# A nanobody on the helical face of a KTSC domain

The surface covered by this nanobody is a mostly helical patch, edged by loops, on a KTSC domain-containing protein from an unclassified Novosphingobium. Every structure and binding outcome described here comes from computation, not experiment.

Target sequence: MLILGSSAIHAVKYDARSLVLTIWFQHGARGYDYFGVPQWVYDGLINAPSKGTYFNAFIKNQYRVAG

Starting nanobody sequence: QVQLQESGGGLVQAGGSLRLSCAASGRTFSIKATGWFRQAPGKEREFVATIVALSGVTYYTDSVKGRFTISRDNAKNTVYLQMNSLKPDDTAVYYCAAPTRIPLEIDDIYGYDYWGQGTQVTVSS

In silico complex, binder last:
């Protein structure tokens, strides 16, 4: 679990073997699992200057989600 | 809906430098990554480098690490490949490319659907 300090995203966890990205949004109680997220997409999220903007462009509505 | 155009190729002596440009037009806000590939005579097209939009994360094939630098000018919708310490083995047609979908592997040529026409780079000894 990695704490991001973003105004939109509190924390993430990534499992590179299963390609599951879990996101805890700021002020949200539960994590959302995004399935089939490539490593380079995750790398982009943690390195983006605006994690919210990156999430909207690369992850939101791009992967199956459960949560 | 995206058009890519390379420029900046030419003839250079070994040890020299060139900067390639890949100008994008059309629906450029949808471009998630821009990559450079190259094809030497008689060889298959191979991955060189890619830069990821918004994050600026970069990836390079091993043979160019430390010599080539990929960068992006967001204001101009242009991606650059700065090629230093050029070797004769770098001689190839260089193509810029962009995916239509987010590819599983960033260096997979089959993940890229928009292609420029290519620009020739020739490195003489």
């Amino acid at each position: 679990m990695l704490i991001l300090g973003s105004s939109a995203i509190h924390a993430v966890k990534y499992d590179a073997r299963s390609l599951v990205l879990t996101i805890w949004f700021q002020h949200g109680a539960r994590g959302y699992d995004y399935f089939g997220v490539p490593q380079w997409v995750y790398d982009g999220l943690i390195n983006a200057p605006s994690k919210g903007t990156y999430f909207n462009a690369f992850i939101k509505n791009q992967y199956r989600v459960a949560g | 809906q995206v058009q890519l155009q390379e420029s900046g190729g030419g003839l250079v002596q070994a040890g020299g430098s060139l900067r390639l440009s890949c100008a994008a037009s059309g629906r450029t806000f949808s471009i998630k990554a821009t990559g450079w590939f190259r094809q030497a005579p008689g060889k298959e097209r191979e991955f060189v480098a890619t830069i990821v939009a918004l994050s600026g994360v970069t990836y390079y094939t091993d043979s160019v690490k430390g010599r080539f630098t990929i960068s992006r000018d967001n204001a101009k919708n242009t991606v650059y490949l700065q090629m230093n310490s050029l070797k004769p083995d770098d001689t190839a047609v260089y193509y810029c490319a962009a995916p239509t979908r987010i590819p599983l592997e960033i260096d997979d040529i089959y993940g890229y659907d928009y292609w420029g026409q290519g620009t020739q780079v020739t490195v003489s000894s």

Numbering is sequential along each chain and follows no antibody scheme. In the starting model, the binder's CDR1 loop reaches target Ala57 and Phe58, CDR2 spreads across residues from Trp40 to Phe58, and CDR3 meets Pro38, Trp40, Phe58 and Gln62. Each variant adds one mutation to the current lead, the best design so far, and is compared with it.

## Nonpolar contacts from target Pro38 to Phe58

L104M, in CDR3, is predicted to stabilize the complex. Binder Leu104 rests against target Pro38, and methionine keeps that contact while also reaching target Leu19 on a strand. Its longer, unbranched side chain probably covers nonpolar surface beyond the reach of leucine. This variant becomes the current lead.

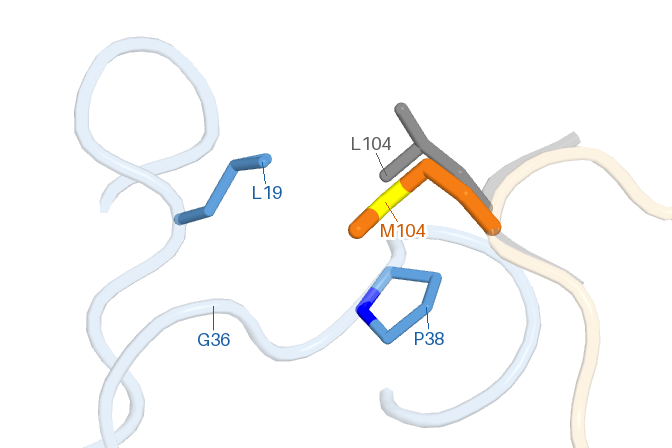
L104M beside target Leu19 and Pro38, with the old side chain in gray, the new one in orange and target residues in blue. In every panel, a dashed line is a polar contact in that particular model; the text counts only contacts that most of the models share.

L54N, in CDR2, probably brings a large loss in predicted affinity. In the current lead, binder Leu54 lies against the rings of target Tyr54 and Phe58, whereas the variant cannot be placed reliably on the target. Asparagine is close to leucine in size, which points to its polar amide as the difficulty.

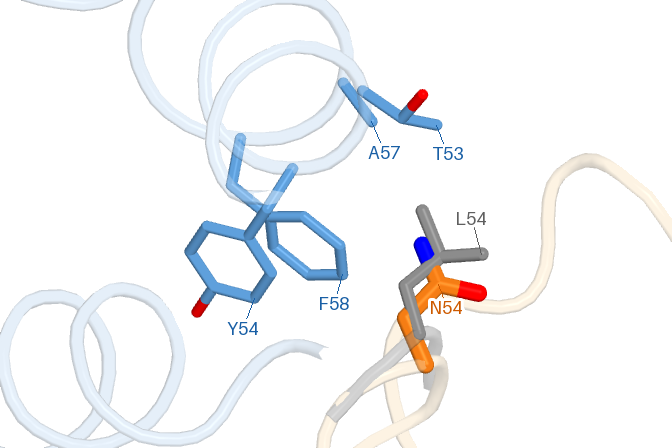
L54N near target Thr53, Tyr54, Ala57 and Phe58.

With I102T in CDR3, the binder is expected to bind much less well. Binder Ile102 touches target Trp40, Phe58 and Gln62, and no dependable complex emerges once it is replaced. Threonine keeps the branched shape but is smaller and carries a hydroxyl, so it may fill the space beside the aromatic rings poorly.

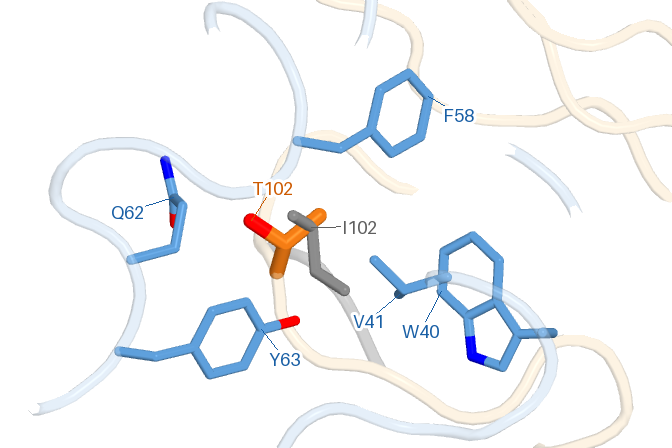
I102T, superimposed on the current lead's pose, with target Trp40, Phe58 and Gln62.

The mutation L54K produces a steep decline in modelled binding. The binder leucine's contacts with target Tyr54 and Phe58 give way to an uncertain binding arrangement. Lysine has a long hydrocarbon stem, but its charged tip is presumably costly to withdraw from water here.

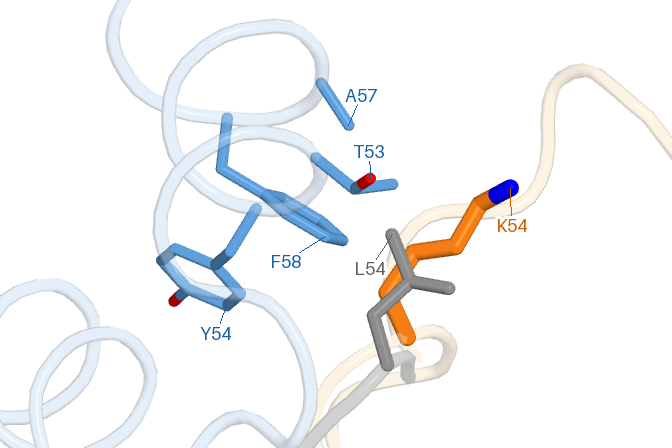
L54K near target Thr53, Tyr54, Ala57 and Phe58.

## CDR3 around target Trp40

Against the current lead, P103L is predicted to bind far more weakly. Binder Pro103 lies against target Trp40 and hydrogen-bonds to it through the backbone, while the leucine variant has no well-defined position. Since leucine is also nonpolar, the likely loss is proline's ring, which restrains the backbone and may aim its carbonyl at the tryptophan.

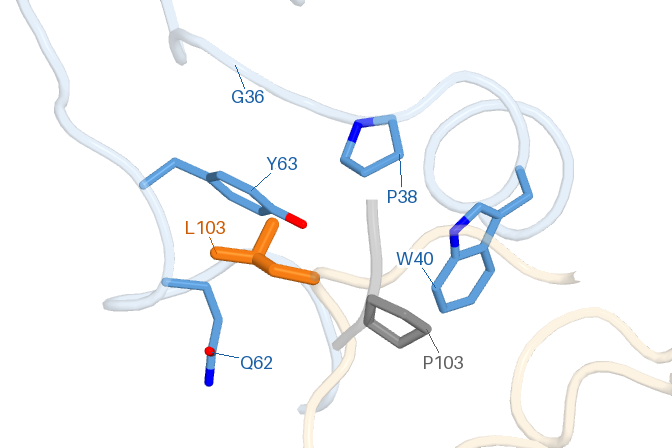
P103L, superimposed on the current lead's pose, with target Pro38, Trp40 and Tyr63.

P99M strongly stabilizes the modelled complex. Binder Pro99 has no consistent contact with the target, but methionine reaches Trp40. A flexible, polarizable thioether suits an indole ring, and this added contact plausibly accounts for the gain, although freeing the backbone could also contribute. The mutation joins L104M in the current lead.

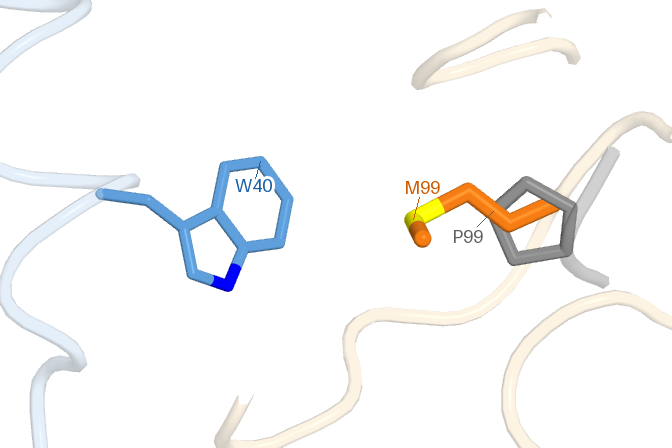
P99M beside target Trp40.

E105D reads as a probable gain in computed affinity. Glutamate and aspartate at this binder position both only graze target Trp40, so the contacts do not explain the result. The side chain keeps its charge and shortens by one methylene. E105D is carried forward with L104M and P99M.

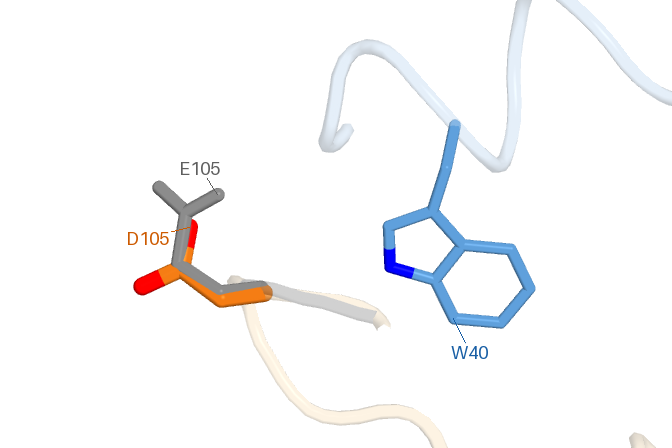
E105D beside target Trp40.

## The helical face and its bordering loops

With S55R in CDR2, the binder is expected to hold the target much less well. Binder Ser55 nestles against target Gly44, Ala48 and Tyr54, and the arginine variant yields no trustworthy placement. Glycine and alanine allow a binder loop to approach closely, which probably leaves little room for a long, charged side chain.

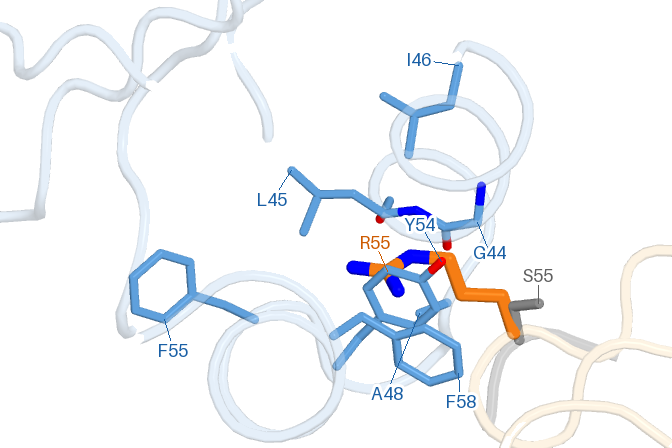
S55R, superimposed on the current lead's pose, with target Gly44, Ala48 and Tyr54.

The mutation L54G leads to a decline in predicted binding. Binder Leu54 now contacts target Thr53, Tyr54 and Phe58, whereas glycine merely brushes Ala48 and Pro49. Lost nonpolar contact is the likely cost. The penalty is smaller than with asparagine or lysine, suggesting that an ill-suited side chain can be worse than none.

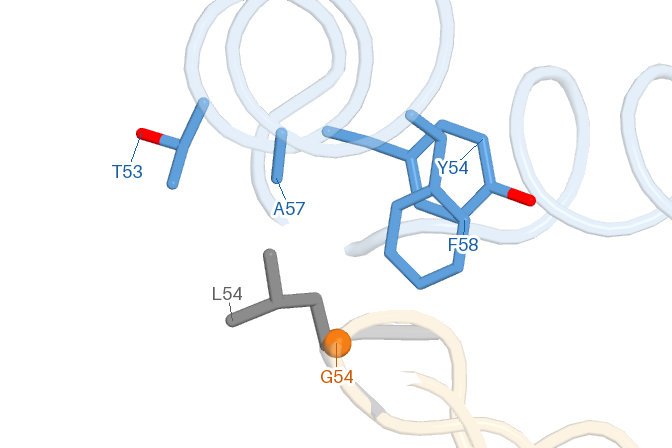
L54G near target Thr53, Tyr54, Ala57 and Phe58.

Compared with the current lead, P103F is far weaker in computed binding. The binder proline's ring contact and backbone hydrogen bond with target Trp40 give way to an unresolved complex. An aromatic replacement thus fails as the aliphatic one does, supporting the inference that this site depends on proline's compact, constrained shape.

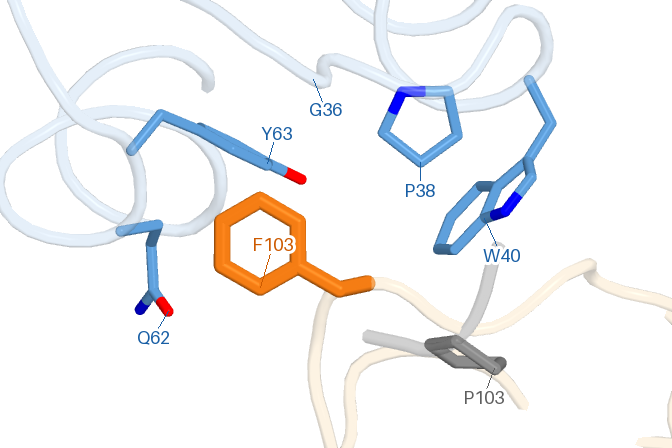
P103F, superimposed on the current lead's pose, with target Pro38, Trp40 and Tyr63.

I106T, in CDR3, is predicted to destabilize the complex severely. Binder Ile106 leans on target Trp40, and with threonine the binder's position becomes uncertain. As at binder position 102, trading hydrocarbon for a hydroxyl probably weakens the nonpolar enclosure around the indole.

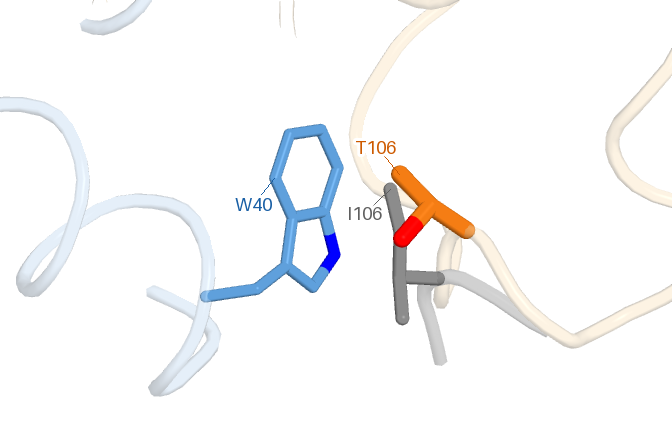
I106T, superimposed on the current lead's pose, with target Trp40.

S55I most likely means a large loss in modelled affinity. Isoleucine keeps serine's contacts with target Gly44, Ala48 and Tyr54, and adds Pro49. Nearby, however, binder Leu54 loses target Thr53 and Tyr54, and binder Val57 loses target Asn47. The extra bulk appears to push CDR2 out of place, so a local addition comes at the expense of its neighbors.

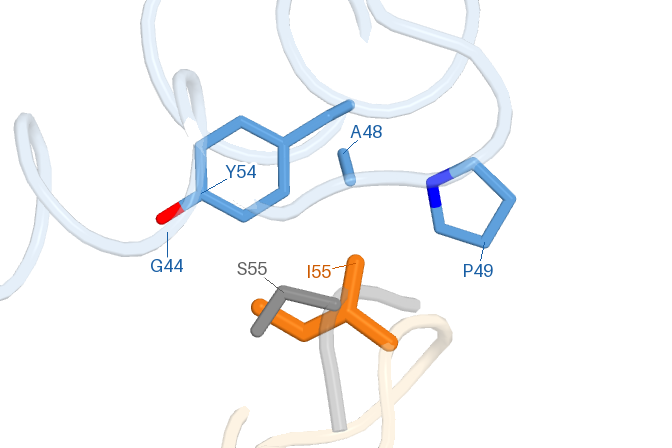
S55I among target Gly44, Ala48, Pro49 and Tyr54.

With Y59F in CDR2, the binder is expected to bind about as well as before. Binder Tyr59 touches target Trp40 and hydrogen-bonds to Asp43, while phenylalanine retains only the Trp40 contact. The hydrogen bond seems to add little, perhaps because water serves the aspartate equally well. The current lead keeps tyrosine.

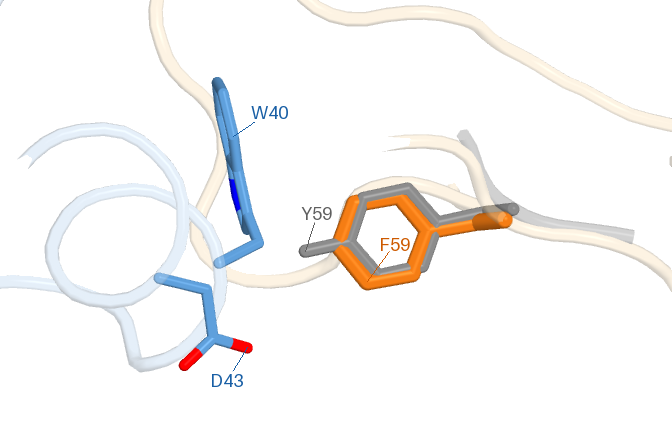
Y59F beside target Trp40 and Asp43.

## Around the rings of target Phe58 and Trp40

The mutation L54Q brings a decline in computed binding. Glutamine still meets target Phe58 but gives up the binder leucine's contacts with Thr53 and Tyr54. It is less damaging than asparagine, possibly because its extra methylene preserves some nonpolar contact.

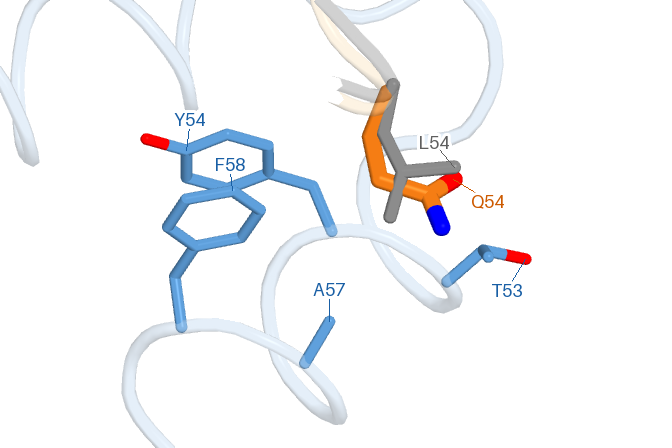
L54Q near target Thr53, Tyr54, Ala57 and Phe58.

Set against the current lead, K32E in CDR1 is predicted to bind far more weakly. Binder Lys32 donates a hydrogen bond to the backbone of target Ala57 and lies along Phe58, whereas the variant settles into no reliable arrangement. Glutamate cannot donate that bond, and its negative charge probably sits badly near a backbone carbonyl.

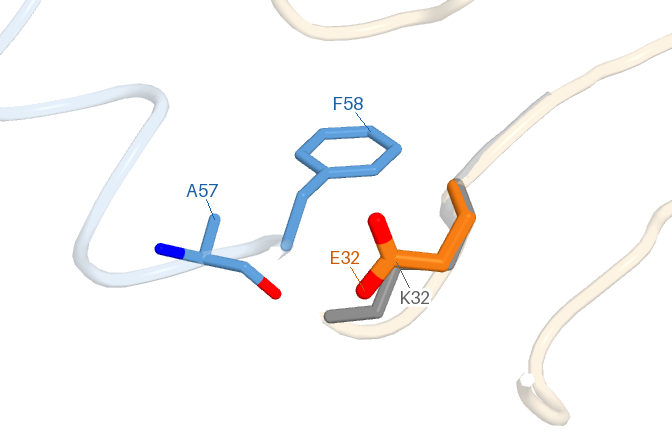
K32E, superimposed on the current lead's pose, with target Ala57 and Phe58.

L54Y leaves the predicted stability of the complex essentially unchanged. The new binder tyrosine keeps leucine's contacts with target Thr53 and Phe58 and exchanges target Tyr54 for Ala57. Elsewhere, binder Tyr59 loses its hydrogen bond to target Asp43. An aromatic ring apparently supplies enough nonpolar surface to stand in for leucine, but with no clear gain, leucine stays.

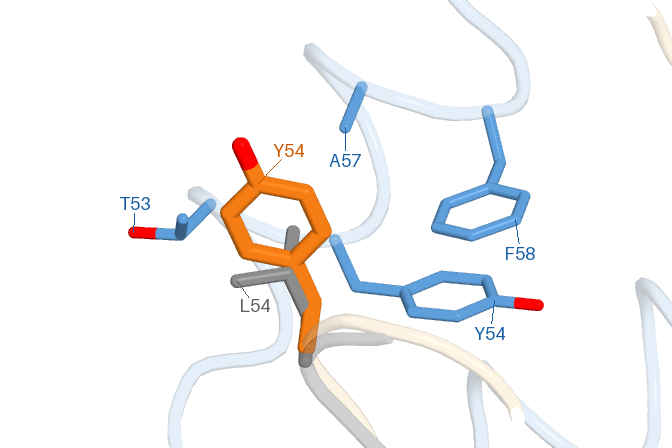
L54Y near target Thr53, Tyr54, Ala57 and Phe58.

D105W probably causes a large loss in predicted affinity. Binder Asp105 only skims target Trp40, yet the variant cannot be positioned with confidence. So slight a contact does not explain the loss. A bulky, uncharged indole might crowd the site or alter the shape of CDR3.

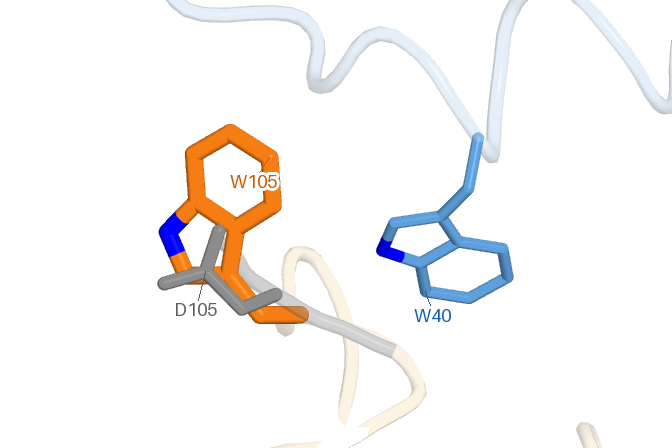
D105W, superimposed on the current lead's pose, with target Trp40.

With I102Y in place, the binder is expected to bind much worse. The fit of binder Ile102 against target Trp40, Phe58 and Gln62 gives way to an ill-defined complex. Where threonine may be too small and polar, tyrosine is probably too large and rigid.

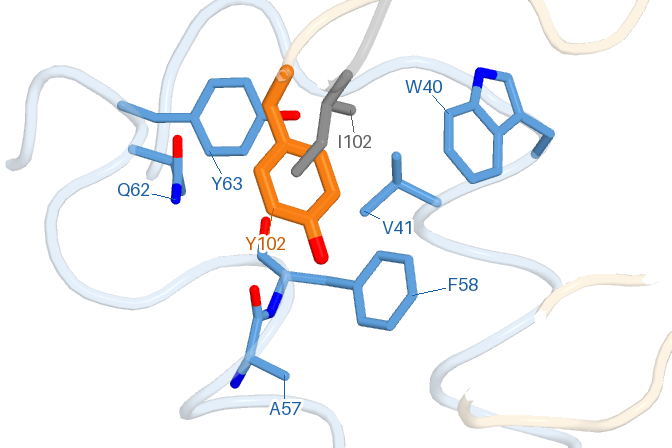
I102Y, superimposed on the current lead's pose, with target Trp40, Phe58 and Gln62.

The mutation I102N results in a sharp decline in modelled binding. Again no dependable arrangement replaces the binder isoleucine's contacts with target Trp40, Phe58 and Gln62. Asparagine adds no bulk, so the site appears to need nonpolar character as well as a suitable size.

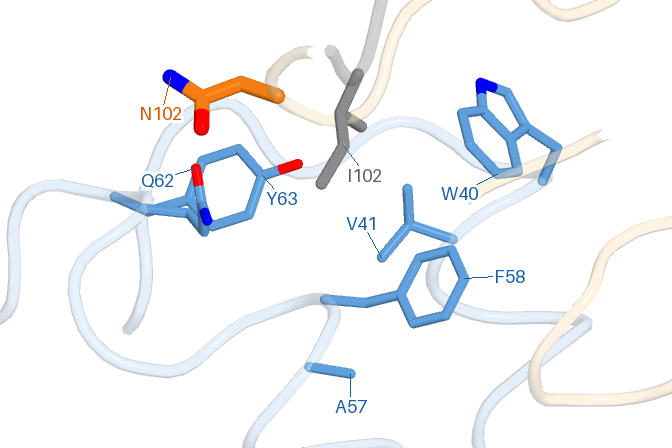
I102N, superimposed on the current lead's pose, with target Trp40, Phe58 and Gln62.

## The interface as a whole

The best design overall carries P99M, L104M and E105D, all in CDR3. It is predicted to bind far better than the starting nanobody, and its interface is modelled with confidence.

Final nanobody sequence: QVQLQESGGGLVQAGGSLRLSCAASGRTFSIKATGWFRQAPGKEREFVATIVALSGVTYYTDSVKGRFTISRDNAKNTVYLQMNSLKPDDTAVYYCAAMTRIPMDIDDIYGYDYWGQGTQVTVSS

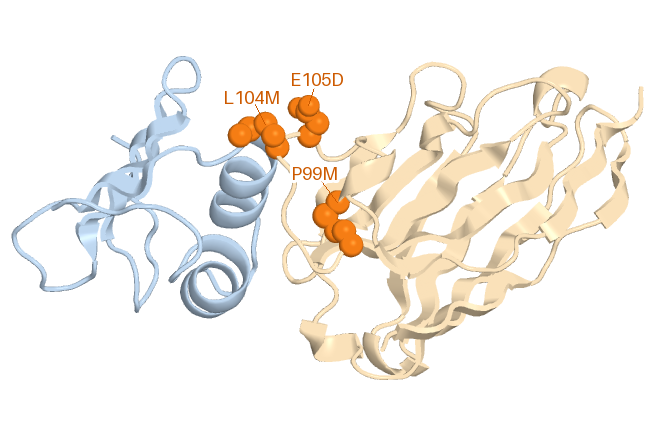
The final complex, with the target in pale blue, the binder in pale orange and the side chains that differ from the start as orange spheres.

The predictions favor a binder that surrounds target Trp40 and Phe58 with closely fitting nonpolar side chains. In the binder's CDR3, Ile102 spans both rings, while Pro103 and Ile106 flank the tryptophan. Methionine suits positions 99 and 104, where it reaches target Trp40 and Leu19 respectively. Aspartate is preferred at 105, for reasons the contacts leave open.

In the binder's CDR2, position 54 favors a sizeable hydrophobic surface, from leucine or tyrosine, and position 55 favors the small serine. At 59, an aromatic ring serves with or without its hydroxyl. In CDR1, the predictions favor keeping Lys32 as a hydrogen-bond donor to the target backbone.

The changes they disfavor in the binder are amides, lysine or glycine at 54, polar replacements at 102 and 106, added bulk at 55, 102 or 105, loss of the proline at 103, and charge reversal at 32.